Fitting a nanobody to a strand and an acidic loop of a biotin attachment protein

The site on this biotin attachment protein from Pseudomonadota posed a problem of mixed chemistry. A β-strand offered backbone hydrogen bonds amid aliphatic side chains, while a neighbouring loop set leucine and tryptophan among aspartates. A binder had to cover nonpolar surface while leaving the adjacent charges either paired or solvated.

Target sequence: MTDVKIADDLWDDDRQAVITSWSYDDGTLVRKGDAIAEIMVEKAQLEIVAPASGILRIREHEDAVVSRGAVIATIE

Starting nanobody: DVQLVESGGGLVQPGGSLRLSCAASGFTFSSYVMGWFRQAPGKEREFIGAISRDGLFVYYAISERGRFTISRDNSKNTLYLQMNSLRPEDTAVYYCAAPLSSGKLEIREEDVDYWGQGTLVTVSS

Here is the predicted structure of the unmutated complex.
Amino acid sequence: MTDVKIADDLWDDDRQAVITSWSYDDGTLVRKGDAIAEIMVEKAQLEIVAPASGILRIREHEDAVVSRGAVIATIE
Amino acid sequence: DVQLVESGGGLVQPGGSLRLSCAASGFTFSSYVMGWFRQAPGKEREFIGAISRDGLFVYYAISERGRFTISRDNSKNTLYLQMNSLRPEDTAVYYCAAPLSSGKLEIREEDVDYWGQGTLVTVSS
Repeated sequence: MTDVKIADDLWDDDRQAVITSWSYDDGTLVRKGDAIAEIMVEKAQLEIVAPASGILRIREHEDAVVSRGAVIATIE
Repeated sequence: DVQLVESGGGLVQPGGSLRLSCAASGFTFSSYVMGWFRQAPGKEREFIGAISRDGLFVYYAISERGRFTISRDNSKNTLYLQMNSLRPEDTAVYYCAAPLSSGKLEIREEDVDYWGQGTLVTVSS
């Protein structure tokens, strides 16, 4: 089981991000390297890539406000 | 000596695809954000996007979103740009960029410490 975590060092402060989309439904098999989510922080849009292959378990849904360091999904 | 060497450019028809590579040496590749820029004839160098040191976060300039994919293979010290659905306006020299002093994914040209030589992509019928 591998956490999908917004890295602590992507920006310097406590600004928050919004999850703008998930590319796959909860319970979908994903492969390491698949683009699985997009997030928005201020005016930057970032693509998040699966860190491992396995079953995607979404913890923070679209429109959720999340901080750096947040675990937004797991891959089982 | 930091070296960045791009390859994979060439002549391609509109709608075609190319995969560019940037071979890096002279620094710990896996510790740094890497980015791609391009410069069309007569224009300023334009930021395409950047990828986090572990490859898990990719920033794209909005105008290029959906057609281009940035990836990296830290075991091969190589940065990639997959370009799909190419258009004549994508004709440019494509540059690999190493902003070694910054960890931020939105790279400004003035933040880049090392550039590659560039690889020419020409999209023409």

All structures were computed, and every change in binding is a model's prediction rather than a measurement. Residues are numbered sequentially along each chain, not by an antibody scheme. Each mutant carried swaps in the best nanobody so far, called the parent.

In the starting model, Leu56 and Val58 of CDR2 formed backbone hydrogen bonds with target Val49 and Glu47, and the intervening Phe57 lay against target Ile6, Ala7, Leu10 and Ile48. Nanobody Arg53, Arg65 and Lys104 formed salt bridges with target Asp9, Glu38 and Asp12, respectively.

The first mutant, Tyr59→Leu in CDR2 with Leu105→Pro in CDR3, was predicted to diminish binding. Both original residues had touched target Leu46, and Tyr59 also reached target Ala44. The mutant could not be placed reliably, so a loss of nonpolar cover was only an inference.

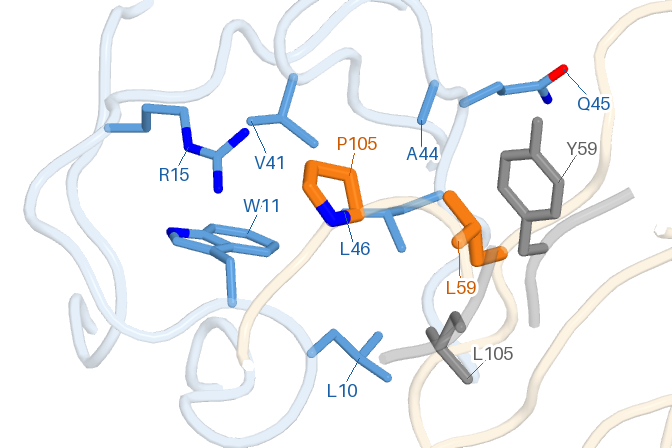
Tyr59→Leu and Leu105→Pro, with old side chains in gray, new ones in orange, and target residues including Val41, Ala44 and Leu46 in blue. Throughout, dashed lines are the polar contacts of just the one model drawn; the text follows the consensus of the predictions, so the two can differ.

Leu56→Asp was predicted to destabilize the complex. Leucine had rested on target Pro51. No dependable arrangement emerged for the mutant, but a carboxylate would plausibly be costly to desolvate against that nonpolar ring.

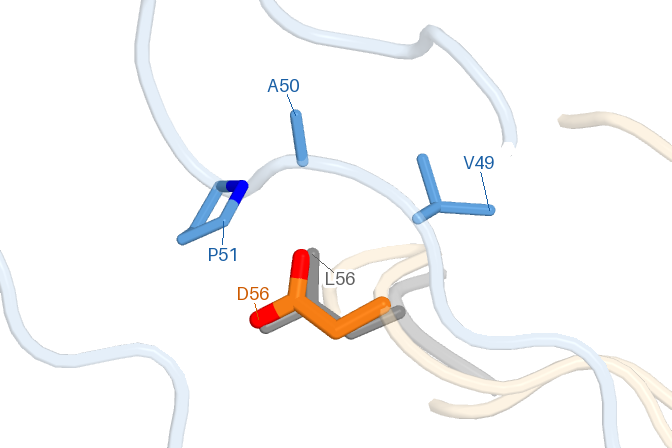
Leu56→Asp beside target Val49, Ala50 and Pro51.

Phe57→Leu diminished predicted binding. The ring had spanned nonpolar residues from the target's loop to its strand. Leucine may have fitted that space less well, although its position remained uncertain.

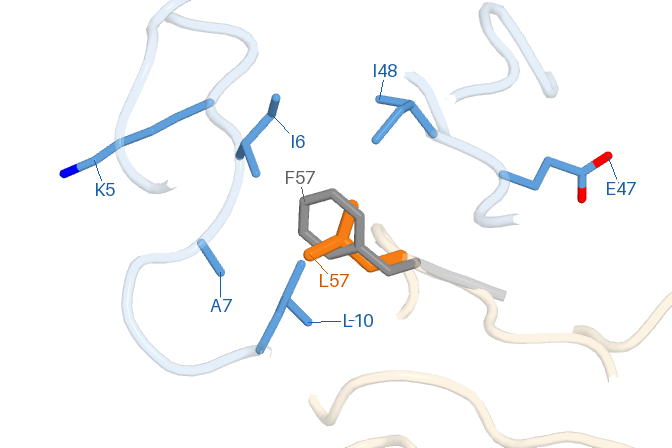
Phe57→Leu among target Ile6, Ala7, Leu10 and Ile48.

With Val58→Asn, the modelled complex was destabilized. Valine's hydrogen bond to target Glu47 used backbone atoms that asparagine also has. The new geometry was unresolved, but asparagine's lower preference for strands could have loosened the pairing.

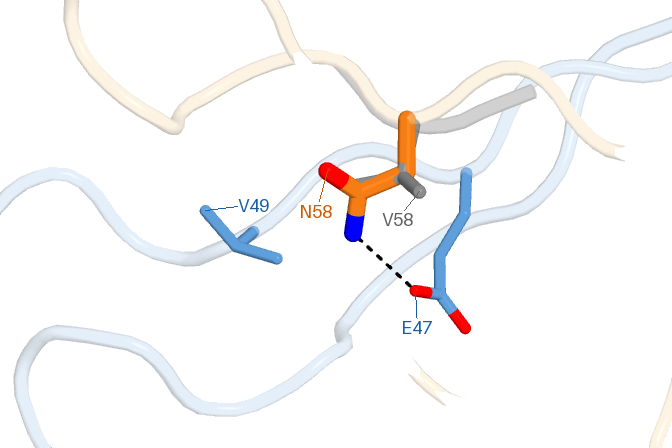
Val58→Asn opposite target Glu47 and Val49.

Asp54→Ser, in CDR2, was predicted to diminish binding. The aspartate had no persistent partner on the target and the mutant had no trustworthy placement, so contacts did not explain the result.

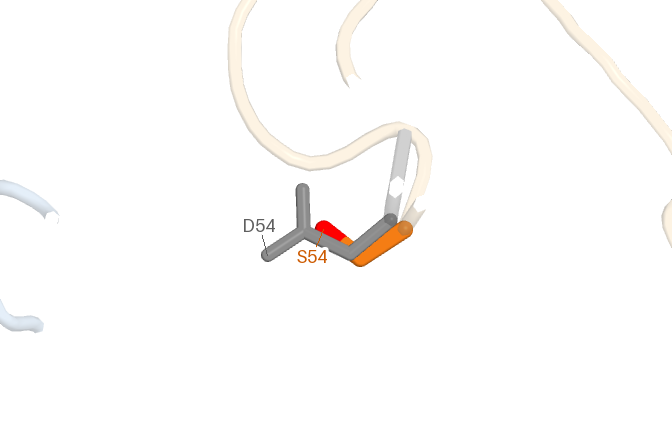
Asp54→Ser, with no target residue near enough to draw.

Together, Leu56→Met and Val58→Asp were predicted to destabilize the complex greatly. Both positions had paired with the target strand, and the model now settled on no clear arrangement. Repulsion between Asp58 and target Glu47 was one possible cause.

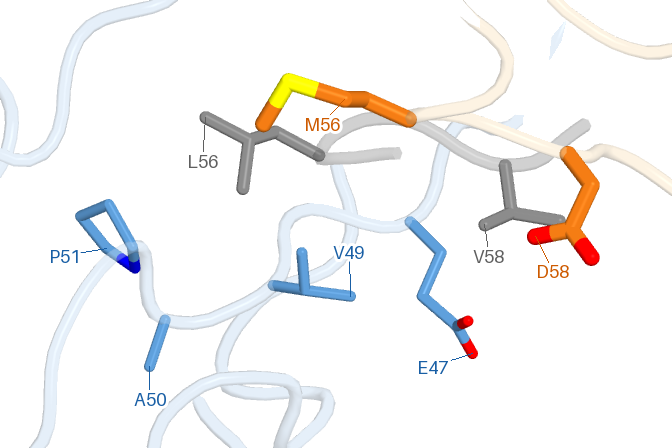
Leu56→Met and Val58→Asp along target Glu47, Val49 and Pro51.

Gly55→Ser with Phe57→Ile left predicted binding about the same. Serine, like glycine, only grazed target Val49. Isoleucine kept target Leu10 and Ile48 but lost Ile6 and Ala7, and nanobody Arg53 lost its salt bridge. The contacts did not reveal why this pair was tolerated when Leu57 was not. The parent was retained.

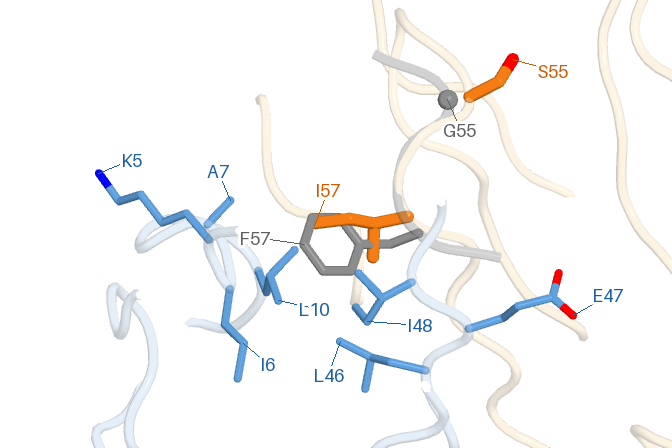
Phe57→Ile and Gly55→Ser, shown with target Ile6, Ala7, Leu10 and Ile48.

Gly55→Ile with Leu56→Trp was predicted to diminish binding. The added bulk may have strained the CDR2 turn or crowded target Val49 and Pro51, where the old residues lay, but the modelled structure was too uncertain to tell.

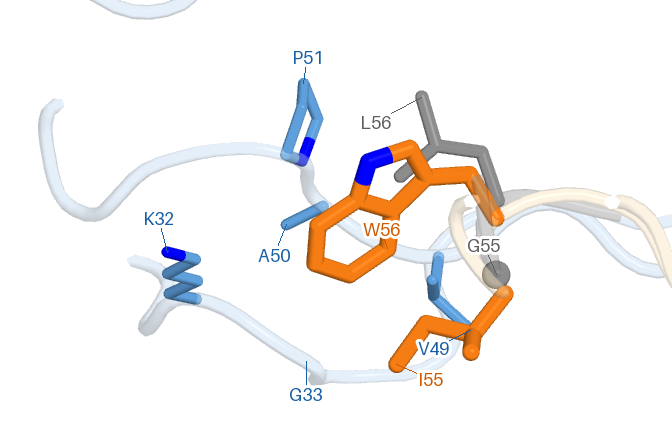
Leu56→Trp and Gly55→Ile near target Lys32, Val49 and Pro51.

Arg53→Trp left the predicted stability essentially unchanged and was not kept. Tryptophan found no lasting contact, and the salt bridge to target Asp9 disappeared, as did that between nanobody Arg65 and target Glu38. These bridges therefore seemed dispensable in this setting.

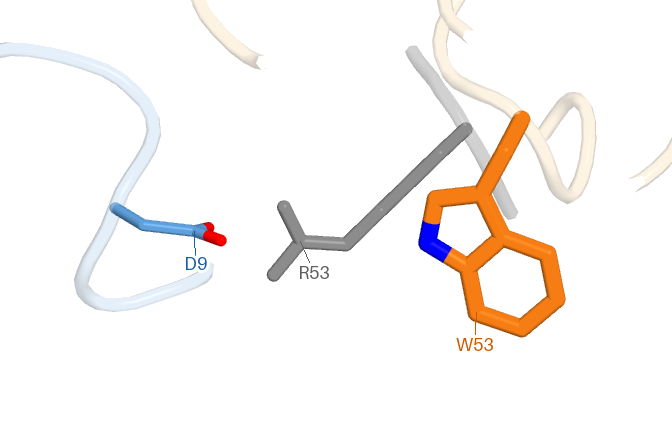
Arg53→Trp beside target Asp9.

Leu56→Phe, combined with Ser102→Pro in CDR3, was predicted to boost binding. Phenylalanine preserved the backbone bond and the contact with target Pro51 while also lying against target Val49. Proline met target Asp9, where serine had made no regular contact. Nanobody Val33 and Ser52 reached target Leu10 as Phe57 left it. Broader nonpolar cover and a stiffer CDR3 could each have helped, and both swaps passed into the new parent.

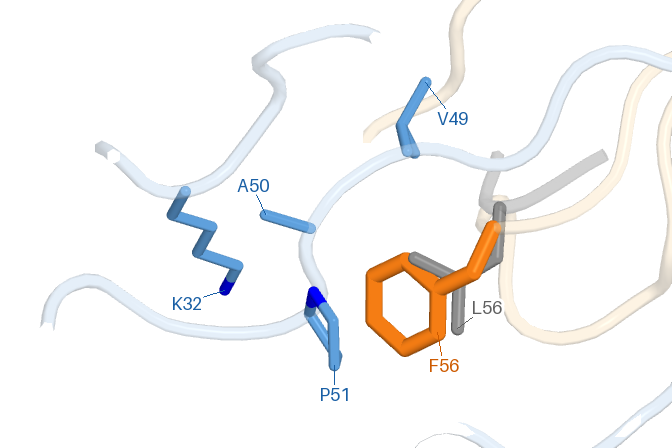
Leu56→Phe with target Lys32, Val49, Ala50 and Pro51.

Against this parent, Arg53→Gly with Val58→Ile destabilized the predicted complex. Arginine had by now formed salt bridges with target Asp8 and Asp9, and glycine engaged neither. Isoleucine kept the backbone bond to target Glu47 and added packing there, making the missing arginine the likelier, though unproven, cause.

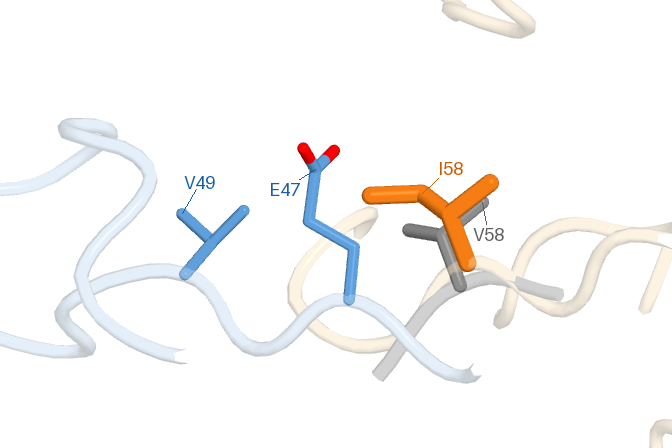
Val58→Ile opposite target Glu47 and Val49.

Phe56→Tyr with Phe57→Tyr was predicted to diminish binding sharply. The tyrosines kept much of the old ring packing and added hydrogen bonds, Tyr56 to target Lys32 and Tyr57 to the backbone of target Lys5. However, nanobody Val33 and Ser52 lost touch with the acidic loop. The new bonds perhaps failed to repay the cost of desolvating and accommodating the hydroxyls.

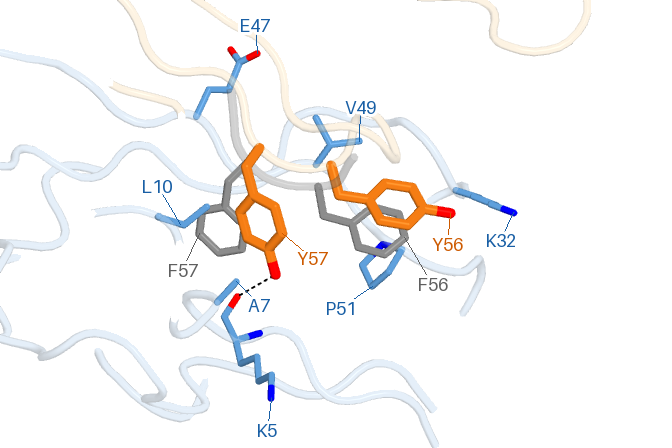
Phe56→Tyr and Phe57→Tyr among target Lys5, Leu10, Lys32 and Val49.

The CDR2 pair Ile51→Leu and Arg53→Asn strongly destabilized the computed complex. Isoleucine had only brushed target Leu10, whereas arginine had engaged target Asp8 and Asp9. A short, neutral amide might not replace those interactions, and leucine might have disturbed the loop's base, but no reliable structure distinguished these possibilities.

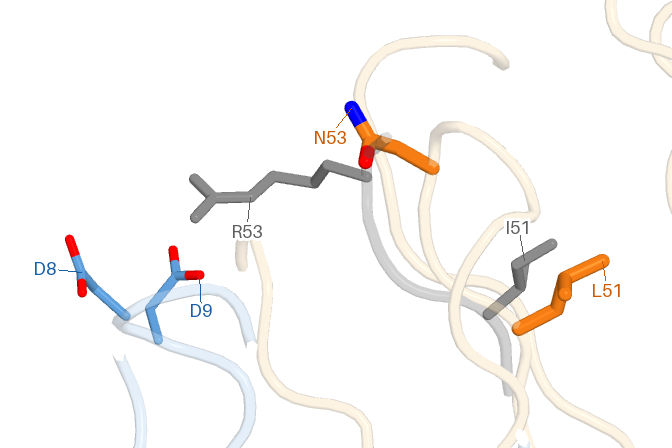
Arg53→Asn and Ile51→Leu, shown with target Asp8 and Asp9.

For Phe56→Ala with Lys104→Tyr, predicted binding was greatly diminished. The swaps removed both the ring covering target Val49 and Pro51 and the charge paired with target Asp12. Either loss could have mattered, and the mutant's orientation was undetermined.

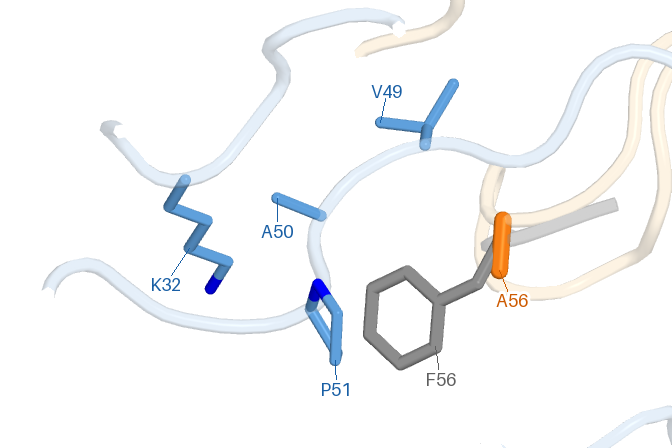
Phe56→Ala near target Lys32, Val49 and Pro51.

Phe57→Tyr with Gly103→Met was predicted to destabilize the complex. Tyrosine again bonded to the backbone of target Lys5. In CDR3, glycine had made backbone hydrogen bonds with target Asp9 and Asp12, but methionine scarcely reached Asp9, and the nanobody shifted. A side chain here may have obstructed the close approach of the backbones.

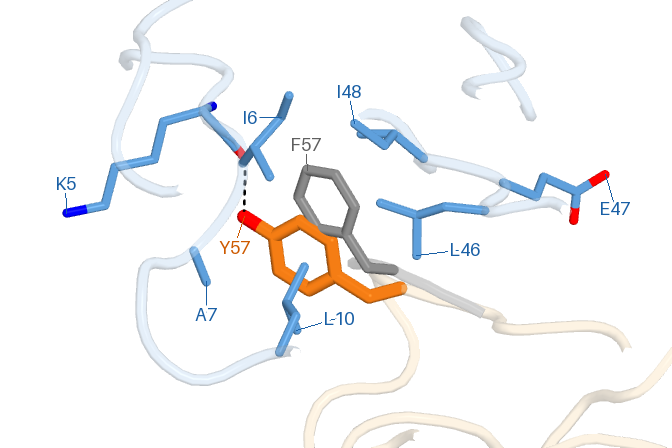
Phe57→Tyr among target Lys5, Ala7, Leu10 and Ile48.

Val58→Asp with Pro102→Asn was expected to diminish binding severely. Valine had paired with target Glu47, and proline had leaned on target Asp9. The mutant could not be positioned with confidence, but charge repulsion at the strand was again plausible, as was a looser CDR3.

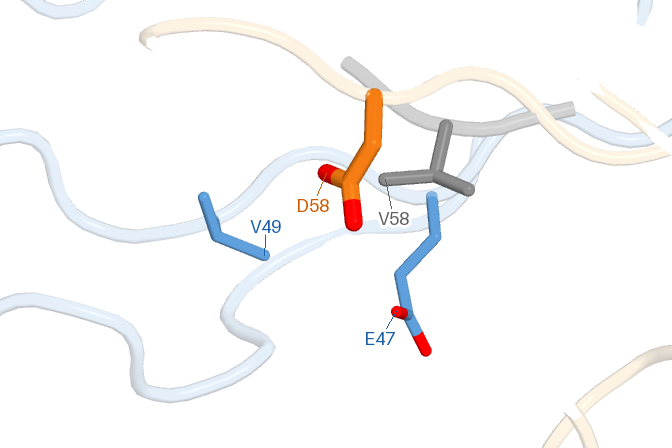
Val58→Asp facing target Glu47 and Val49.

Lys104→Leu with Val112→Ile, both in CDR3, was predicted to stabilize the complex. Position 104 exchanged its salt bridge to target Asp12 for a backbone hydrogen bond with target Leu10 and nonpolar contact with target Leu10 and Leu46. Nanobody Phe57 regained Leu10 as Val33 and Ser52 withdrew. Position 112 had no consistent target contact before or after, suggesting, without establishing, that leucine mattered more. This mutant became the parent.

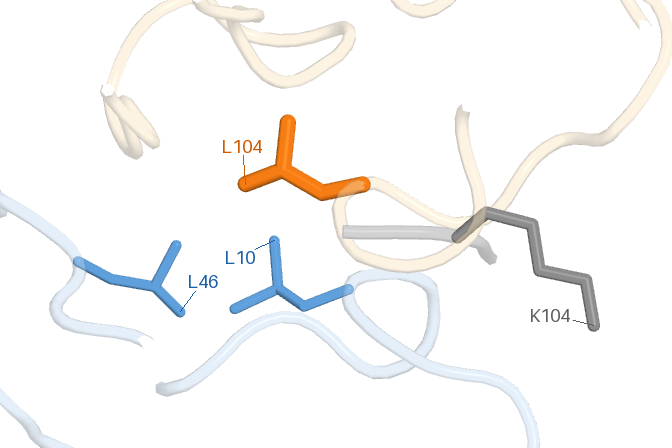
Lys104→Leu beside target Leu10 and Leu46, with the old nanobody laid onto the new pose.

Pro99→Asp, also in CDR3, boosted predicted binding and was carried forward. Neither residue held a contact with the target, and some contacts elsewhere vanished, including that of Leu104 with target Leu46. The gain was thus unexplained by contacts, although removing proline may have relaxed the loop.

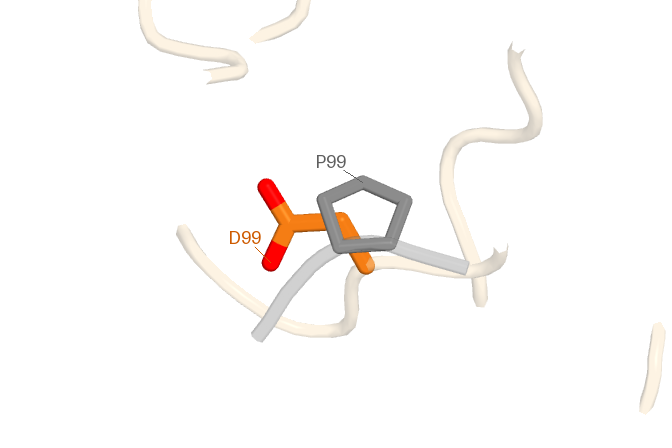
Pro99→Asp, with no target residue within drawing distance.

Arg53→Asn with Glu106→Val was predicted to destabilize the complex markedly. Arginine had paired with target Asp9, while the CDR3 glutamate had bridged to target Arg15 despite lying near the like charge of target Asp12. The model gave no credible placement, but losing both charge pairs could account for the decline.

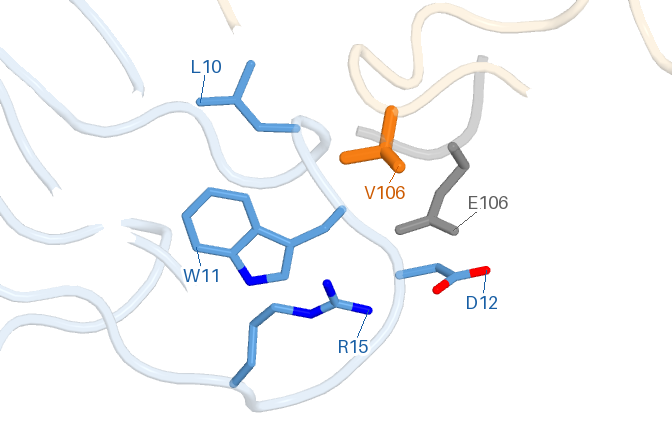
Glu106→Val near target Trp11, Asp12 and Arg15.

The best design overall therefore carried Leu56→Phe, Pro99→Asp, Ser102→Pro, Lys104→Leu and Val112→Ile. Together these swaps were predicted to boost binding greatly over the start, and the interface was modelled with confidence.

Final nanobody: DVQLVESGGGLVQPGGSLRLSCAASGFTFSSYVMGWFRQAPGKEREFIGAISRDGFFVYYAISERGRFTISRDNSKNTLYLQMNSLRPEDTAVYYCAADLSPGLLEIREEDIDYWGQGTLVTVSS

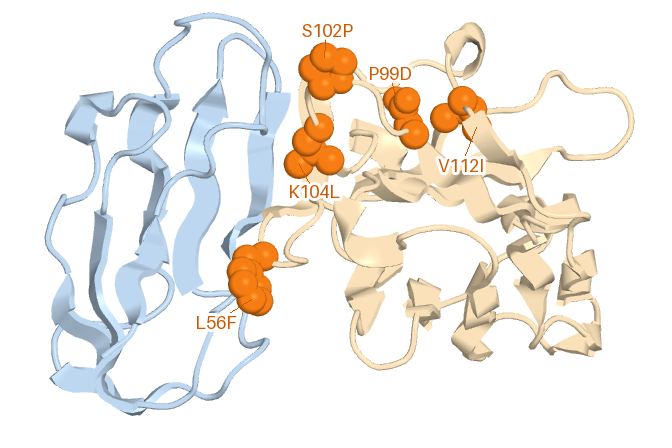
The whole final complex, with the target pale blue, the nanobody pale orange, and side chains that differ from the start as orange spheres.

The predictions favored a binder that paired its backbone with both the target's strand and its loop, with nonpolar side chains around those bonds. Along the strand, this meant phenylalanine at 56 over target Val49 and Pro51, strand-forming valine at 58 opposite target Glu47, and Tyr59 on target Ala44 and Leu46. Position 57 suited phenylalanine against target Leu10 and Ile48, although isoleucine was tolerated in one pair. In CDR3, Leu104 and Leu105 bonded to the backbone of target Leu10 and covered the surrounding nonpolar surface, in a loop containing Asp99, Pro102 and Gly103. The retained charge pairs joined Arg53 to target Asp9 and Glu106 to target Arg15.

Single swaps argued against aspartate at 56, leucine at 57, asparagine at 58 and serine at 54. Less directly, paired swaps argued against aspartate at 58, asparagine at 53, tyrosine at 57 and bulk at 103. Added side-chain hydrogen bonds did not assure a gain, and the predictions appeared to favor close nonpolar fit around well-paired backbones.